The target is a BON domain-containing protein from Streptosporangiales.

Target sequence: MDIWDPPHYVAARVQRAIAEDERTNELGIKVDIRGDQLFLRGQVCEEDQRERVAEVAAEAAPGLVVHNEVICVAVGEPGEEELL

Starting antibody Fv, with the heavy and light chains each numbered sequentially: VH: EVQLLESGGGLVQPGGSLRLSCAASGFTFSSFTMSWVRQAPGKGLEWVSSISRLGSYTYYADSVKGRFTISRDNSKNTLYLQMNSLRAEDTAVYYCARDHHTITDRPSIEPVWGQGTTVTVSS VL: QAVLTQPASLSASPGASASLTCTLRSGINVGDYDVYWYQQKPGSPPQYLLRYYSDSDKQQGSGVPSRFSGSKDASANAGILLISGLQSEDEADYYCMIKLNGISVFGGGTKLTVL

This is the structural model for those sequences.
């Protein structure tokens, strides 16, 4: 087993996978790794984008625990989101 | 019920080849990282190889790199290990294993192992 | 240097407790990893026991008695498997595992003898 600590390498691989995926490639997603834990942070416009980011990360970082801390900031029609 | 059933083990001469299969059932196979873990007679557990959910990423122990190839067919719910250039030290029980963690927002899923298939490399 | 170090053997009396250690290599902080534990009896495949990350993030395997529990000793940089109320059927080999860079790394295993 390699004794190198590649958390930086794994984070870069995940960031590259997110940047290359057609559904996530324009999102400003930050990837942070601590041990076997991977954290995704940022904002997206739709929940399916938030879900897709986590799936891309899980594929690119098999065996890590993915924490999807990306928040979905809905971009609604003008005037509708002020109600309530 | 979740099941992993390995097959393809046997007796082979040094330098030979074998292909192991692992038939998966009872869960969504394409949602999980899969691994092979082996155990030589009287020895401990050794991770051999892993493959990501869609097969985009593969990892190998240094001891098998260049000789073994992990693959999966998600349409058949089957994991494979192609073993070439076999050596006496590859003699072991080979276990198929489902990874425990992917994304924390999902219910906790425990690791699952098969019963193993035995590979004996001997002249 | 091994990534995970376990003592080769440990003995304890029935009804007592056994504390099995899994020490991580210097530079790999136990606080950052899930520590997985497996039990293996002769002639059988390994069986998943539990995973411990923290008191609020842990998992007992299906059917695993509550007398098995996980913890960590941060000062020793070790994962701990505690088996209380030892029974003769607890005599087995015990392996720890962590996922280092997404790769499963096993300890060498501890043979527990109950006598």
């Amino acid at each position: 087993m390699d004794i190198w600590d590649p958390p930086h390498y794994v984070a870069a691989r995940v960031q590259r996978a997110i940047a290359e995926d057609e559904r996530t490639n324009e999102l400003g997603i930050k990837v942070d790794i601590r041990g076997d834990q991977l954290f995704l942070r940022g904002q997206v416009c739709e929940e399916d984008q938030r879900e897709r980011v986590a799936e891309v990360a899980a594929e690119a970082a098999p065996g890590l625990v993915v924490h999807n801390e990306v928040i979905c900031v809905a971009v609604g029609e003008p005037g509708e989101e002020e109600l309530l | 019920e979740v099941q992993l059933l390995e097959s393809g083990g046997g007796l082979v001469q040094p330098g030979g080849s074998l292909r192991l299969s692992c038939a998966a059932s009872g869960f969504t196979f394409s949602s999980f990282t899969m691994s092979w873990v082996r155990q030589a007679p009287g020895k401990g557990l050794e991770w051999v190889s892993s493959i990501s959910r869609l097969g985009s990423y593969t990892y190998y122990a240094d001891s098998v790199k260049g000789r073994f190839t992990i693959s999966r067919d998600n349409s058949k719910n089957t994991l494979y290990l192609q073993m070439n250039s076999l050596r006496a030290e590859d003699t072991a029980v080979y276990y198929c294993a489902r990874d425990h963690h992917t994304i924390t927002d999902r219910p906790s899923i425990e690791p699952v192992w098969g019963q193993g298939t035995t590979v004996t490399v001997s002249s | 240097q091994a990534v995970l170090t376990q003592p080769a053997s440990l003995s304890a009396s029935p009804g007592a407790s056994a504390s099995l250690t899994c020490t991580l290599r210097s530079g790999i902080n136990v606080g950052d990893y899930d520590v997985y534990w497996y039990q293996q009896k002769p002639g059988s495949p390994p069986q998943y026991l539990l995973r411990y990350y923290s008191d609020s993030d842990k998992q007992q395997g299906s059917g695993v008695p509550s007398r098995f529990s996980g913890s960590k000793d941060a000062s020793a940089n070790a994962g701990i498997l505690l088996i209380s109320g030892l029974q003769s059927e607890d005599e087995a080999d015990y392996y720890c595992m962590i996922k280092l860079n997404g790769i499963s790394v096993f300890g060498g295993g501890t043979k527990l003898t109950v006598l």

Every structure here is predicted, and every verdict on binding is computed from those structures rather than measured.

## Heavy S52N

What happens when heavy S52N puts a slightly longer polar side chain into CDR-H2? Predicted binding is greatly reduced, so the starting sequence remains the working design. The serine hydrogen-bonds to target E59 and nestles against E59 and P62. With asparagine, the antibody cannot be placed reliably on the target, so crowding is only a possible explanation.

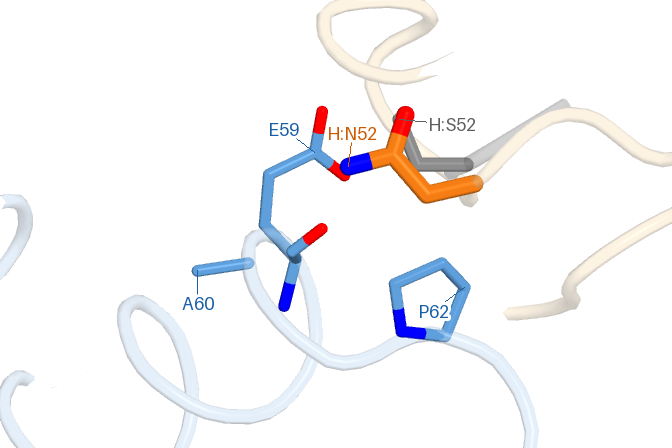
Heavy S52N is laid onto the earlier design's pose, with the old side chain gray, the new one orange, and target E59, A60 and P62 blue. The close-ups each come from a single predicted structure, whose polar contacts are dashed; some don't hold up in repeat predictions, and the text doesn't count them.

## Light D34T

Does it matter if CDR-L1 gives up a negative charge through light D34T? The modelled interaction gets stronger, and this candidate becomes the working design. The aspartate sits close to target D36, another acid. Threonine keeps the backbone hydrogen bond to target D36 and the bond to Q37, and adds a side-chain bond to D36. Repulsion has probably given way to attraction, although heavy R53 also gains salt bridges with target E55 and E59.

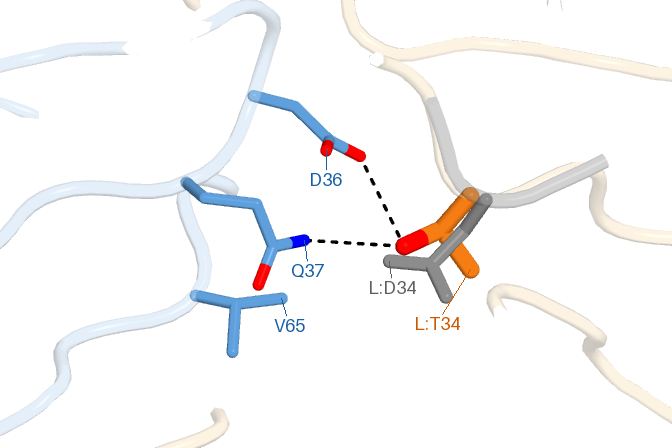
Light D34T is shown with target D36, Q37 and V65.

## Light L100G

What follows when light L100G removes a side chain from CDR-L3? Predicted binding is improved, and the replacement is kept. Leucine rests against target I3, whereas glycine only grazes target W4, P62, G63 and L64. Nearby, light Y33 gains contact with target W4 and light D32 with R34, while some other contacts disappear. The benefit may come from letting neighboring residues settle differently.

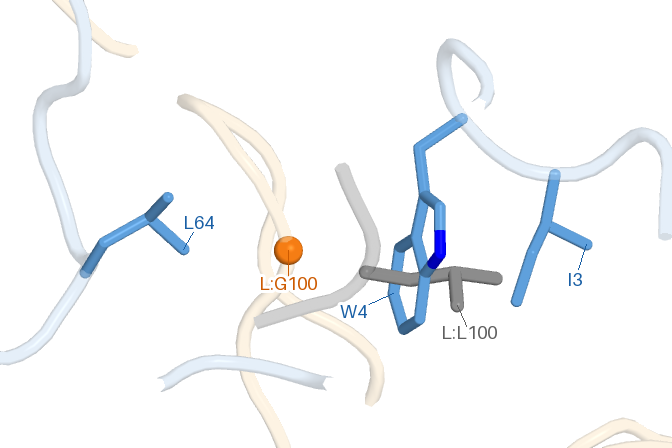
Light L100G appears beside target I3, W4 and L64.

## Heavy S56G

How does glycine fare in CDR-H2, as heavy S56G? Predicted binding is essentially unchanged, and the working design keeps its serine. That residue holds target E59 through both backbone and side chain, and glycine preserves just the backbone hydrogen bond. The hydroxyl seems dispensable, perhaps because several other groups in the loop also hold this glutamate.

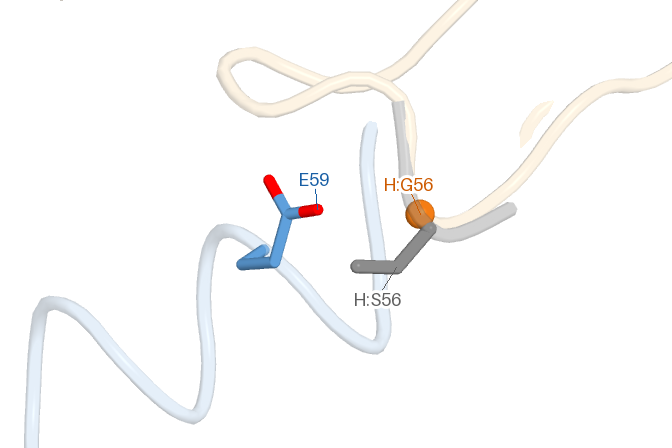
Heavy S56G is drawn with target E59.

## Light G102F

Suppose light G102F adds an aromatic ring to CDR-L3: what would you expect? The modelled interface deteriorates sharply, and the candidate is dropped. Glycine makes a backbone-to-backbone hydrogen bond with target P62. Phenylalanine reaches target V10, R13 and A61 but loses that bond, and light N101 loses contact with target A61. Glycine probably permits a close backbone approach that is worth more than the added packing.

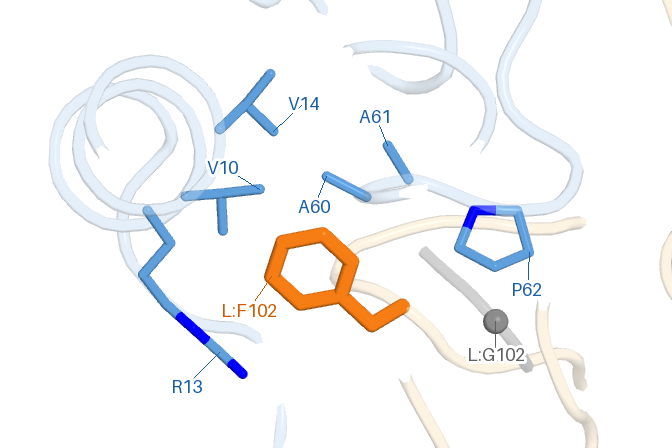
Light G102F is shown among target V10, R13, A61 and P62.

## Light D32Y, Y33H and G100F

What do light D32Y, Y33H and G100F do together? The modelled interaction gets much weaker, so none is kept. Light Y32 retains the backbone bond to target D36 but cannot make the aspartate's salt bridge with target R34. Light Y33 hydrogen-bonds to target W4 and lies against W4, G35 and D36, while histidine keeps only G35. Light F100 now contacts target W4, and light I98 no longer does. Any of these changes could contribute.

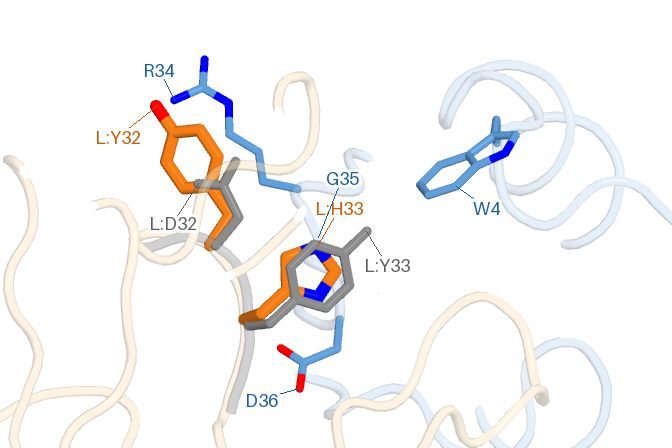
Light D32Y and Y33H appear with target W4, R34, G35 and D36.

## Heavy T102M, T104V and D105E

How does CDR-H3 respond to heavy T102M, T104V and D105E? Predicted binding stays about level, and the working design stands. Heavy positions 102 and 104 still pair with the backbone of target V66 and still touch target V65 and H67, respectively. Heavy E105 preserves the salt bridge with target R50. This tolerance makes sense for a segment that binds a target strand largely through its backbone.

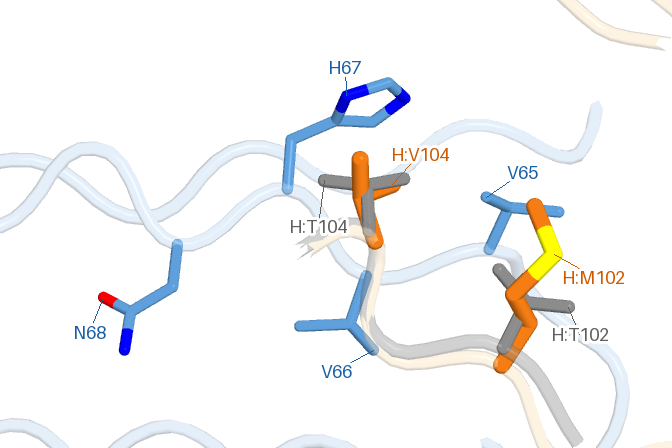
Heavy T102M and T104V are drawn alongside target V65, V66, H67 and N68.

## Heavy S52D

What about an acid in CDR-H2, through heavy S52D? The replacement is computed to be unfavorable and is set aside. Serine's hydrogen bond to target E59 and its contact with P62 vanish, leaving aspartate only brushing E59. Charge repulsion may contribute, but neutral asparagine fares even worse, which suggests that this position needs serine's small size and bonding geometry.

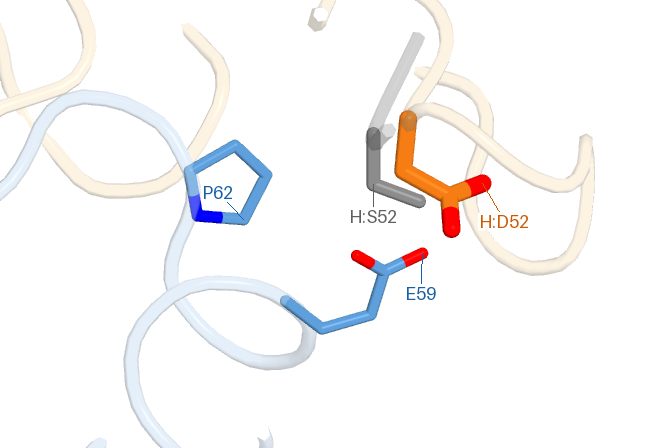
Heavy S52D is shown near target E59 and P62.

## Heavy R53Y with light G27M and G100F

Where does combining heavy R53Y with light G27M and G100F lead? Predicted binding is reduced, and all three are left behind. Heavy Y53 lies against target A58 and E59 but gives up arginine's salt bridge with E55. Light position 27 has no lasting target contact either way. Light F100 again meets target W4, while light Y33 and I98 lose it. The ring may displace useful neighbors, though its effect is not isolated.

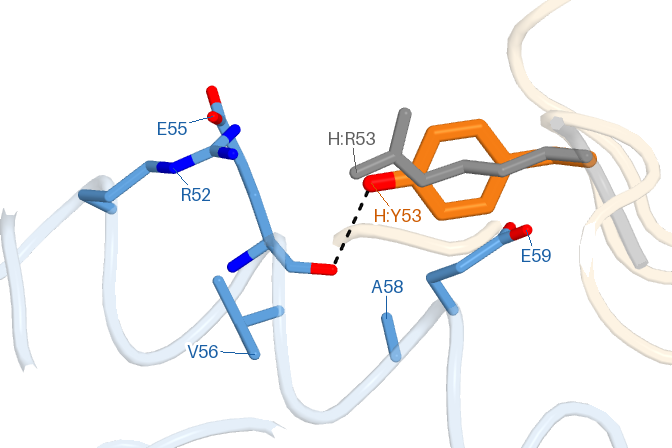
Heavy R53Y appears with target R52, E55, V56, A58 and E59.

## Light D57H

Does light D57H, in CDR-L2, shift the balance? The modelled interaction is about as strong as before, and the replacement is not adopted. Aspartate scarcely reaches target Q37, and histidine only skims target H67. This position appears too peripheral for either side chain to matter much.

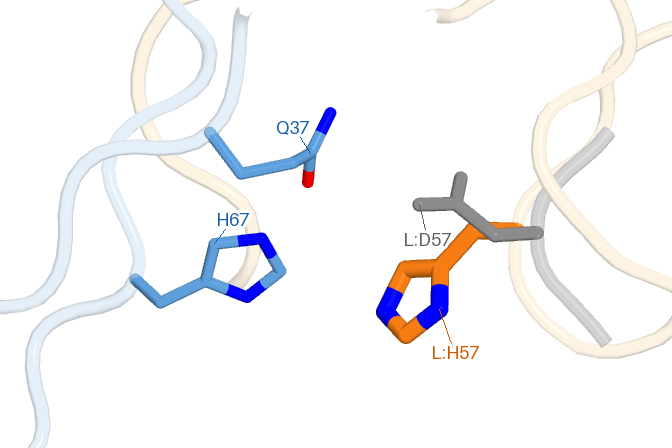
Light D57H is drawn with target Q37 and H67.

## Heavy T102Q with light S26E and K99Q

What comes of heavy T102Q together with light S26E and K99Q? The modelled interface improves, and all three enter the working design. Heavy Q102 keeps the backbone pairing with target V66 and trades threonine's contact with V65 for A58 and P62. It also hydrogen-bonds to the backbones of target A58, A61 and L64, where a helix runs into a loop. Helix ends expose backbone carbonyls, which suit glutamine's long, amide-tipped side chain.

Heavy H100 also gains a bond to the backbone of target G63. Light Q99 touches that glycine more faintly than lysine does, and light position 26 still lacks a steady contact. Heavy Q102 offers a plausible explanation, but the gain belongs to the combination.

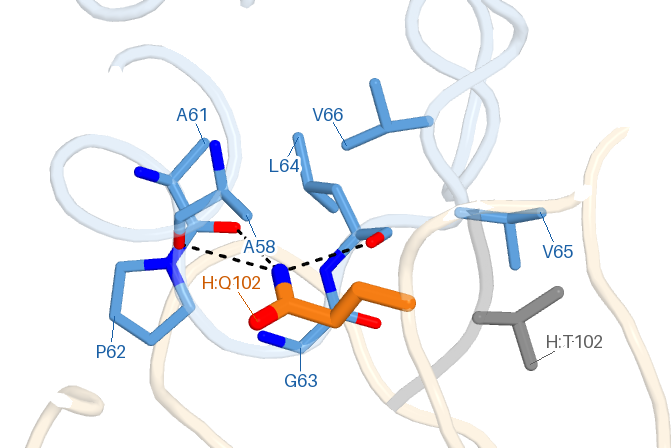
Heavy T102Q is shown with target A58 and the stretch from A61 to V66.

## Heavy Y57K

What if heavy Y57K exchanges a CDR-H2 ring for a positive charge? Predicted binding falls steeply, so tyrosine stays. Its ring lies across target R13, E59 and A60. Lysine loses this packing and ends up near the positive target R13, with no salt bridge to E59. Lost surface contact and repulsion probably both count.

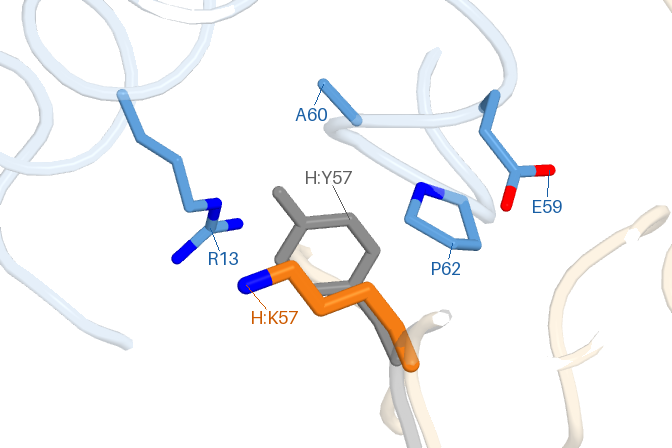
Heavy Y57K appears beside target R13, E59, A60 and P62.

## Heavy R53K

How do two basic side chains compare in heavy R53K? The replacement is computed to be roughly neutral, and arginine remains. Lysine keeps the backbone bond to target E59 and exchanges contact with A58 for a salt bridge and a hydrogen bond to E55. That bridge also disappears in other candidates with little consequence, so it seems to contribute little.

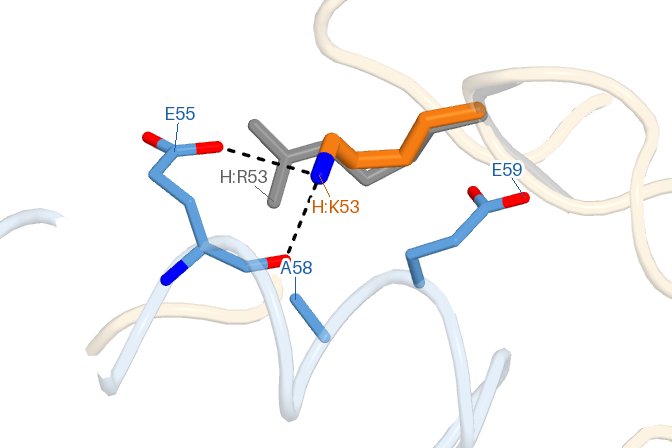
Heavy R53K is drawn with target E55, A58 and E59.

## Heavy Q102W with light Q99S and G100M

What is the effect of heavy Q102W plus light Q99S and G100M? This candidate is computed to be strongly unfavorable and is discarded. Tryptophan retains the backbone pairing with target V66 but none of glutamine's bonds at the helix end. Light S99 gains a bond to the backbone of target G63. Light M100 contacts target I3, while light Y33 and I98 lose W4. The damage could arise in either chain.

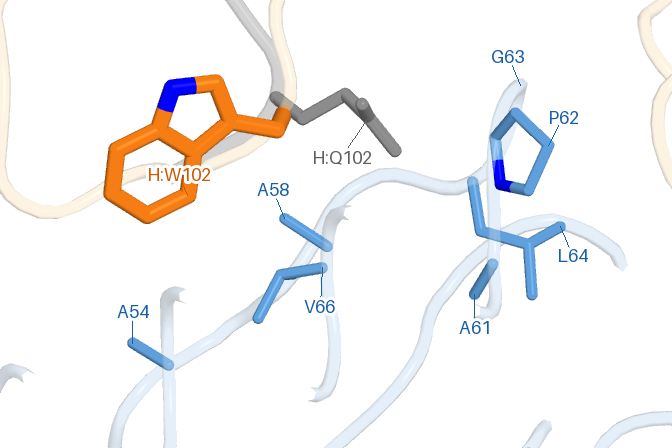
Heavy Q102W is shown among target A54, A58, A61, P62, L64 and V66.

## Heavy T104F

What does a larger side chain in CDR-H3 do in heavy T104F? Predicted binding hardly moves, and the working design keeps threonine. Phenylalanine preserves the backbone pairing with target V66 and the contact with H67. It loses threonine's extra hydrogen bond to target V66 but picks up V65. As with valine, the backbone seems to do most of the work.

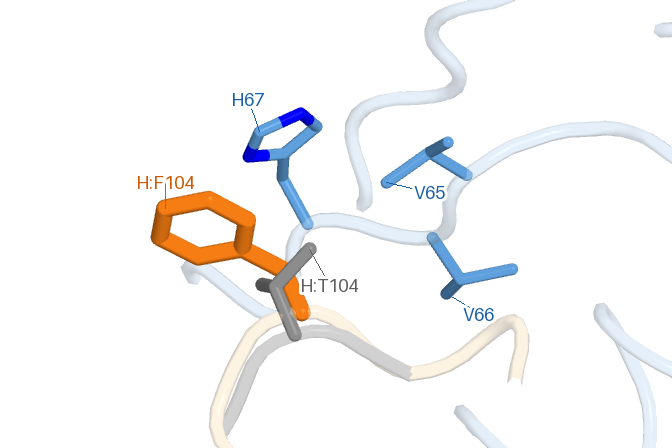
Heavy T104F appears alongside target V65, V66 and H67.

## The resulting design

The best design overall carries heavy T102Q and light S26E, D34T, K99Q and L100G. Its interface is confidently modelled, and its predicted binding is greatly improved over the start.

Final sequence: VH: EVQLLESGGGLVQPGGSLRLSCAASGFTFSSFTMSWVRQAPGKGLEWVSSISRLGSYTYYADSVKGRFTISRDNSKNTLYLQMNSLRAEDTAVYYCARDHHQITDRPSIEPVWGQGTTVTVSS VL: QAVLTQPASLSASPGASASLTCTLREGINVGDYTVYWYQQKPGSPPQYLLRYYSDSDKQQGSGVPSRFSGSKDASANAGILLISGLQSEDEADYYCMIQGNGISVFGGGTKLTVL

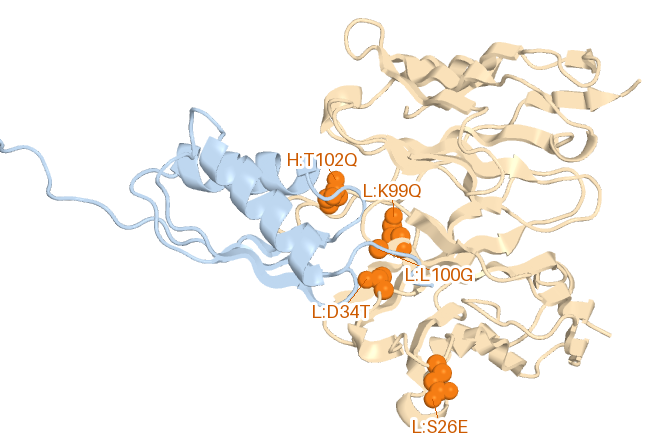
The whole final complex shows the target in pale blue and the binder in pale orange, with side chains that differ from the start as orange spheres.

What, then, does this target want from a binder? Around target E59, the predictions favor a CDR-H2 loop rich in backbone hydrogen bonds, with a small serine at heavy 52 and an aromatic ring at heavy 57. Along target V66, they favor backbone pairing from heavy 102 and 104. Heavy 104 accepts varied side chains, while glutamine at heavy 102, adopted in a combination, also reaches the helix end.

In the light chain, the predictions favor a neutral hydrogen-bond donor at 34, beside target D36, and glycines at 100 and 102. They also support, less directly, keeping light D32 near target R34 and light Y33 and I98 against target W4.

They disfavor like charges next to target D36 or R13, asparagine or aspartate at heavy 52, and bulk at light 100 or 102. A larger side chain is a poor predicted trade here when its new contacts cost an existing backbone pairing or a neighbor's hold on target W4.